The starting design is an 84-residue minibinder that lays one strand alongside a strand of its target and rests a helix on the neighbouring side chains. The target is LptC from Bacteroidota, a periplasmic protein of the ABC transporter that exports lipopolysaccharide. All structures here are predicted, and every binding outcome is computed from them rather than measured.

Target sequence: MKFLRRLHTYYLSVVLLFLCSLTACENSLDDINRITAKETGVETAKGVTILYTIGSKTKSRISAPLMLRHQEAVPYIEFTKTIHADFFNDTLGIESTMDAHYAKYNETESKVFLRDSVVVINTKGDTLYCNELYWDRKRTGEEFYTDKPVRIRTPTHILDGDGLDAPQDFKSWHLINGRGIVRVGSSEFPQ

Starting binder: MGNRIEETVGNVRMVLVYEGGVVRLNAIVIDEDDPEITYEQEFTLVDLSPPDGDSDEAIRAALRRAAEWGVEFVRRVLRPRPRR

On the binder's fourth strand, E42, T44 and V46 make backbone hydrogen bonds with target G178, G180, V182 and V184. Binder Q41 lies against target G178, F43 covers a patch including L159 and V182, and L45 also meets V182. In the following loop, binder D47 forms a salt bridge with target R183, and L48 touches V184. The binder's helix brings W69 and F73 onto target V182, while near the binder's C terminus L78 and R81 reach target L175, I176 and D165.

Each trial mutates the current lead, initially this design, and is compared with it.

In trial 1, E42→W/T44→V/R81→W makes predicted binding weaker. Binder E42 and T44 normally pair with the target strand, and R81 forms a salt bridge with target D165 that tryptophan cannot make. The variant has no reliable placement on the target, and the loss cannot be assigned to any one mutation.

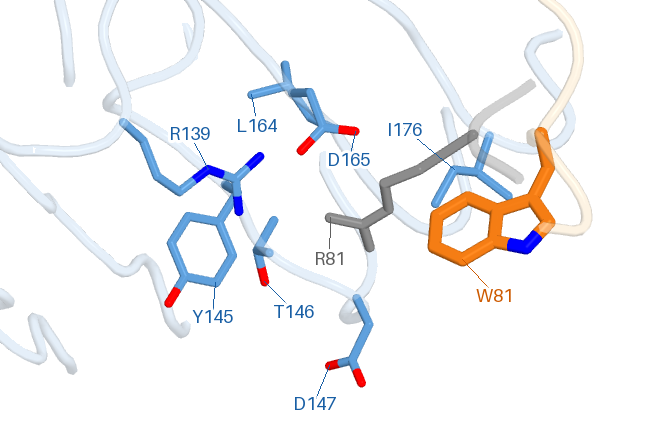
Binder R81→W near target Y145, D165 and I176, with the old side chain gray, the new one orange and target residues blue. Only one of the repeated predictions is pictured each time, with dashes for its possible hydrogen bonds; the text counts only contacts that most of the models share.

In trial 2, incorporating F43→I is predicted to reduce affinity. The binder's phenylalanine spreads over target L159, G178, R179, G180 and V182; with isoleucine, the model settles on no clear binding position. Glycines leave the backbone exposed, and a flat ring probably covers that surface better than a branched aliphatic group.

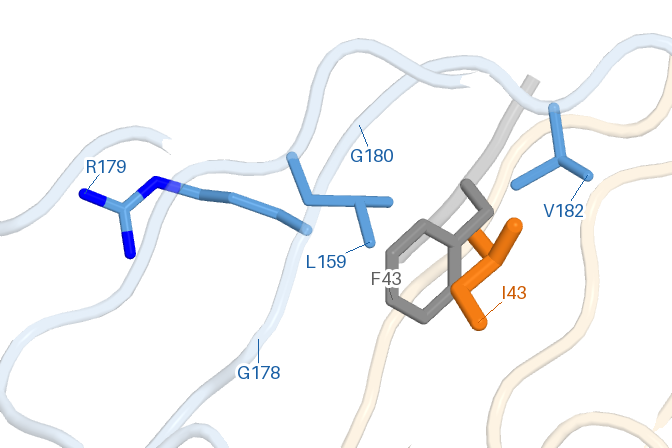
Binder F43→I beside target L159, G178, G180 and V182.

Trial 3 changes the binder by D47→N, and the computed outcome is a decline. Asparagine keeps roughly the shape of aspartate but lacks the charge that pairs with target R183. The variant's position is uncertain, though loss of that salt bridge is a plausible cause.

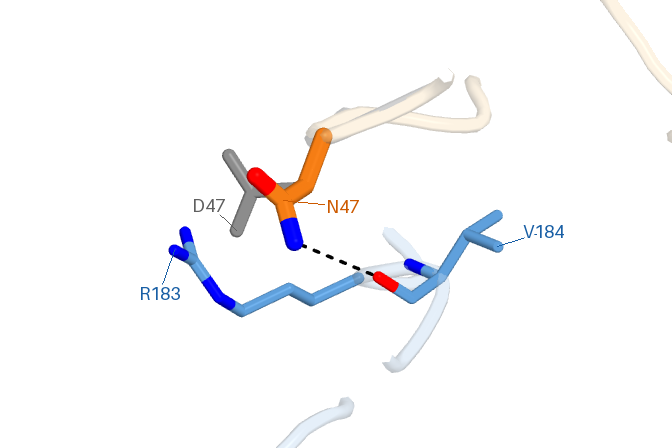
Binder D47→N with target R183 and V184.

Given L45→G, the variant in trial 4 is expected to fall short of the current lead. Binder L45 rests against target V182, and the glycine variant cannot be placed with confidence. Glycine removes the hydrophobic side chain and may also loosen the strand in the middle of its paired stretch.

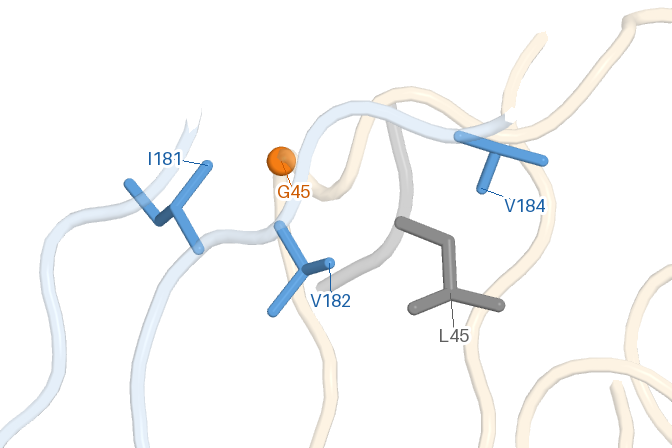
Binder L45→G, laid onto the earlier design's pose, with target I181, V182 and V184.

The outcome of A62→F in trial 5 is a large improvement in predicted binding. Alanine at this position in the binder's helix has no consistent target contact, whereas phenylalanine reaches target F189. Binder R65 now meets F189 too, Y39 contacts target H174, and Q41 hydrogen-bonds to the backbone of target G178. The added ring plausibly gives F189 a hydrophobic partner and steadies the wider interface. This variant becomes the current lead.

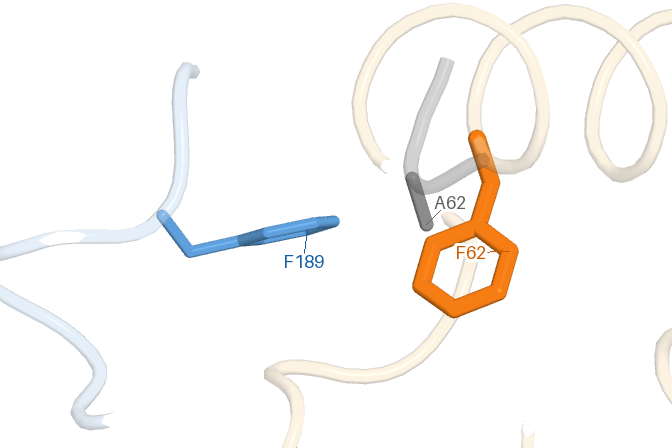
Binder A62→F with target F189.

In trial 6, L48→Y/S49→T/A66→L makes modelled binding much weaker. Binder L48 lies against target V184 and F189, but tyrosine only grazes V184. Position 49 loses its light contact with target S186 and F189, and position 66 shifts from F189 to V184. Binder R65 also lets go of target F189 and P190, although R84 gains a salt bridge with target D165. Together, the larger side chains appear to disrupt the site that receives F189.

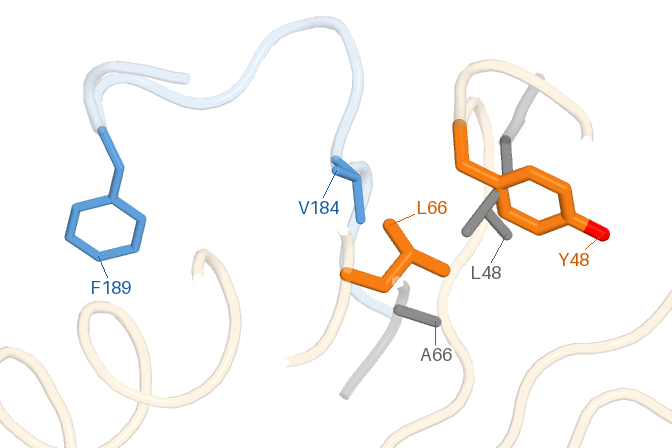
Binder L48→Y/A66→L with target V184 and F189.

Incorporating F73→T in trial 7 is expected to reduce affinity sharply. The binder's ring spans target H157, L159 and V182, and no dependable complex emerges without it. Threonine is probably too short and polar to cover this largely hydrophobic patch.

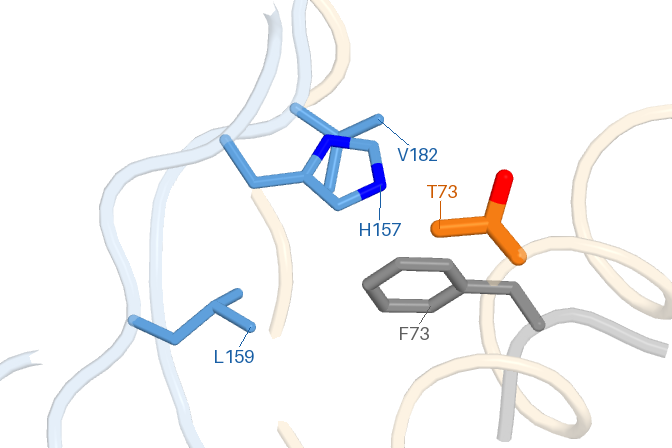
Binder F73→T facing target H157, L159 and V182.

Trial 8 introduces F43→L, and predicted binding declines. Leucine only brushes target L159, G180 and V182, where phenylalanine sits closely, and binder F73 loses its contact with L159. Since isoleucine also falls short here, hydrophobicity alone seems insufficient: the breadth of the ring is likely to matter.

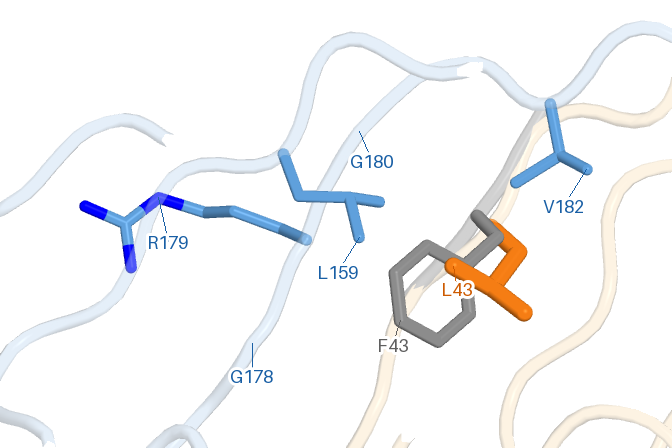
Binder F43→L beside target L159, G180 and V182.

Given R65→M, the trial 9 variant is expected to bind less well than the current lead. Binder R65 runs along target F189, P190 and Q191 and hydrogen-bonds to the P190 backbone. Methionine keeps only the F189 contact. It can imitate arginine's aliphatic stem but not its hydrogen-bonding tip, which may help hold the target's C terminus.

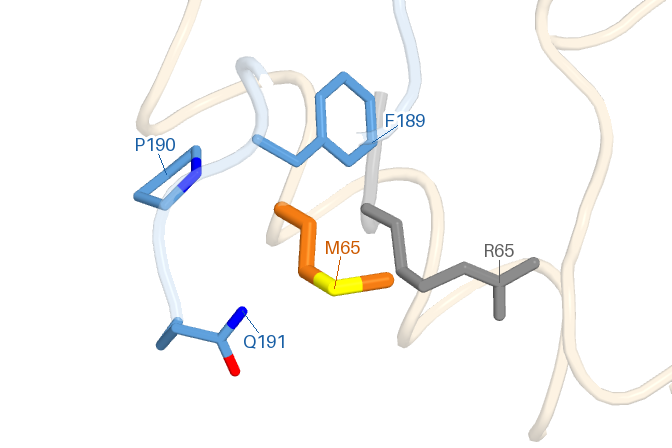
Binder R65→M with target F189, P190 and Q191.

The outcome of Q41→F/T44→I/E68→R in trial 10 is a large loss in computed binding. Binder F41 touches target N177 and G178 but gives up glutamine's hydrogen bonds to the L175 and G178 backbone. Binder I44 keeps the strand pairing, while position 68 trades contact with target P190 for a hydrogen bond to the Q191 backbone. The missing glutamine bonds may contribute, but this trial does not separate the mutations.

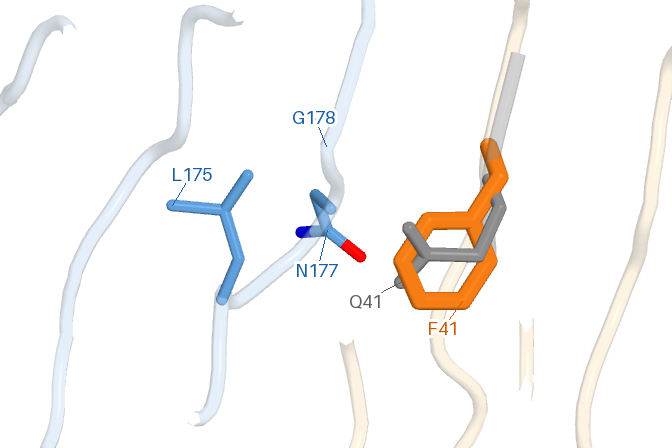
Binder Q41→F with target L175, N177 and G178.

In trial 11, Q41→R makes predicted binding much weaker. The binder's glutamine bonds to the backbone of target L175 and G178, while the arginine variant finds no convincing placement. Arginine can donate hydrogen bonds too, but it is longer, charged and unable to accept them, so it probably suits this site poorly.

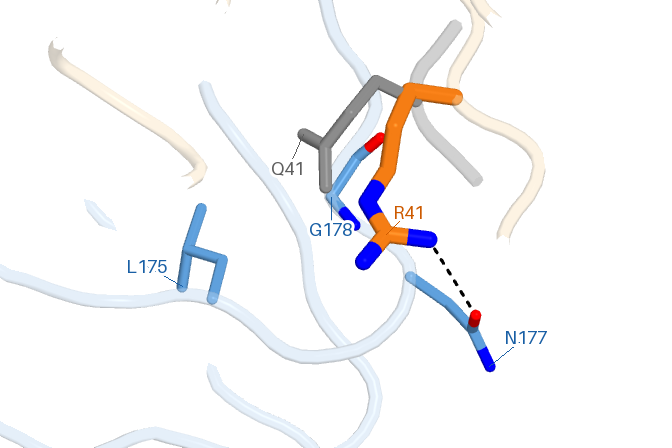
Binder Q41→R with target L175, N177 and G178.

Incorporating Q41→I/E42→W/R65→I in trial 12 is predicted to reduce affinity greatly. Isoleucine cannot supply the side-chain hydrogen bonds that binder Q41 and R65 make to the target backbone. The complex is too uncertain to show whether W42 preserves the strand pairing. The result agrees with the single mutations at 41 and 65, without revealing each one's share.

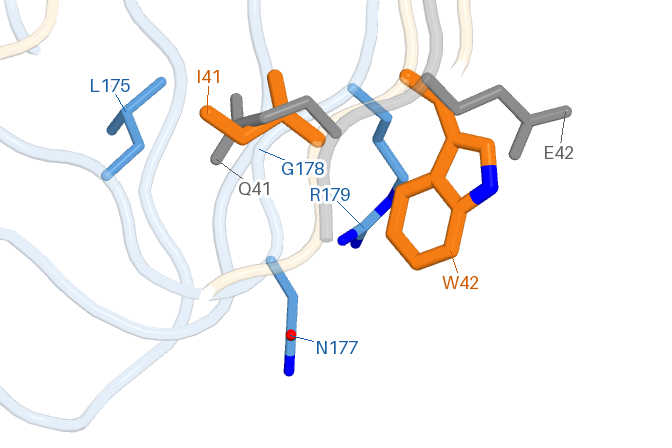
Binder Q41→I/E42→W with target L175, N177, G178 and R179.

Trial 13 makes the change T44→I alone, and the modelled outcome is a decline. The backbone hydrogen bonds to target G180 and V182 persist, so the local contacts do not explain the result. Farther away, binder Q41 loses its bond to target L175, and binder L78 and R79 lose contact with target H174 and P167, respectively, perhaps reflecting a shift in how the binder sits.

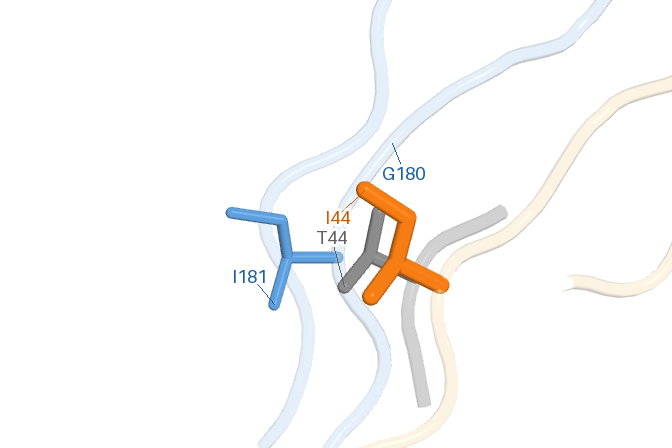
Binder T44→I beside target G180 and I181.

Given Y39→N/E42→N/S49→P, the variant in trial 14 is expected to surpass the current lead. Binder position 39 exchanges contact with target H174 for hydrogen bonds to the L175 and N177 backbone and contact with I176. Binder N42 keeps the strand pairing. Proline at 49 settles against target S186 and F189, which serine hardly reaches, and binder D47 gains a backbone hydrogen bond with target G185. The interface seems to tighten at both ends of the strand, though no mutation can be credited alone. All three are carried forward in the current lead.

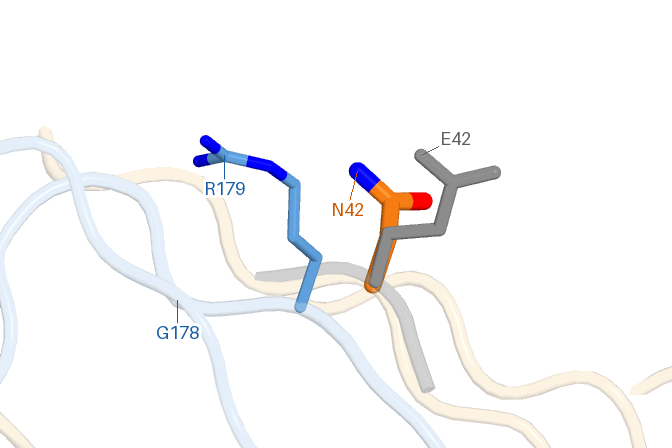
Binder E42→N with target G178 and R179.

In trial 15, F73→S makes computed binding weaker. Serine maintains none of the ring's contacts with target H157, L159 and V182, and binder F43 also draws away from target G178 and G180. As with threonine, a small polar side chain apparently leaves the patch uncovered, and F73 may also help position F43.

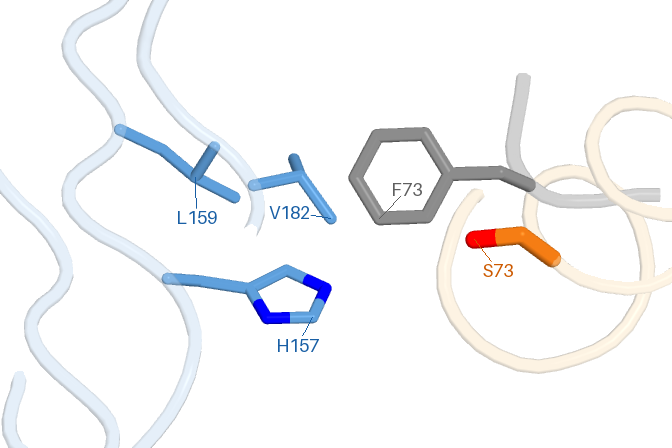
Binder F73→S facing target H157, L159 and V182.

The outcome of L78→A in trial 16 is an improvement in predicted binding. Both leucine and alanine only skim target H174 and L175. Elsewhere, binder R81 gains contact with target I176 and F43 loses contact with target G180. These contacts offer no clear explanation, although a smaller side chain might let the binder's tail settle more easily. This variant becomes the current lead.

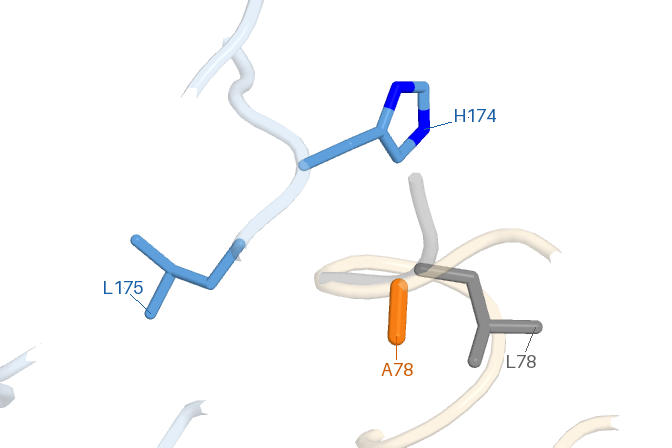
Binder L78→A with target H174 and L175.

Incorporating N42→K in trial 17 is expected to leave affinity about the same. Either residue pairs with target G178 and G180 through its backbone, which probably explains the tolerance. Binder F43 regains target G180, while binder R79 loses a salt bridge with target D165 and R81 loses contact with I176. The current lead keeps N42.

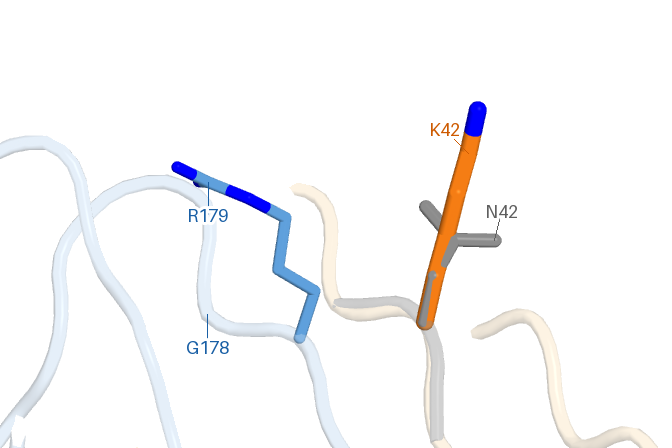
Binder N42→K with target G178 and R179.

The best design overall is the trial 16 variant, carrying Y39→N/E42→N/S49→P/A62→F/L78→A. It is predicted to bind far better than the starting design, and its interface is modelled with confidence.

Final binder: MGNRIEETVGNVRMVLVYEGGVVRLNAIVIDEDDPEITNEQNFTLVDLPPPDGDSDEAIRAFLRRAAEWGVEFVRRVARPRPRR

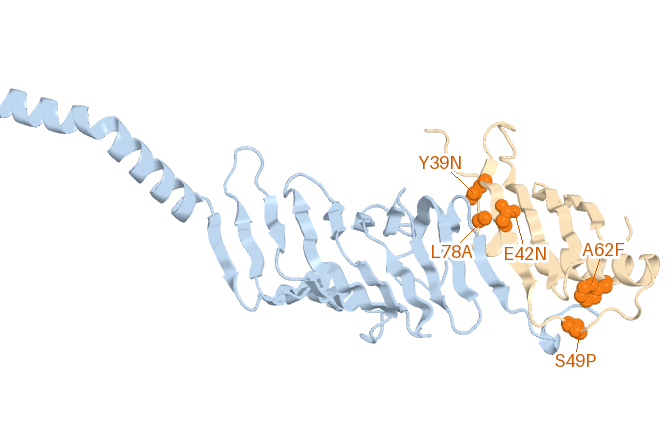
The whole final complex, with the target pale blue, the binder pale orange and the side chains that differ from the start as orange spheres.

Against this target, the predictions favor a binder strand whose backbone, at positions 42, 44, 46 and 47, pairs with the target from G178 to G185. Along that stretch, they favor an aromatic ring at binder 43, threonine over isoleucine at 44, leucine over glycine at 45, and a negative charge at 47 facing target R183. Binder 42 accepts asparagine or lysine. Neutral amides at binder 41 and 39 bond to the target backbone between L175 and G178, although N39 is tested only in combination.

The predictions also favor covering two hydrophobic sites. Around target L159 and V182, binder F43, L45, W69 and F73 provide the cover. Around target F189, binder F62 brings the largest predicted gain, alongside L48, P49 and a small A66, while binder R65 extends the contact to target P190 and Q191. At binder 78, alanine is preferred to leucine.

The changes the predictions disfavor in the binder are branched aliphatic residues at 43, small polar residues at 73, arginine at 41, neutral replacements at 47 or 65, and added bulk at 48, 49 and 66 together.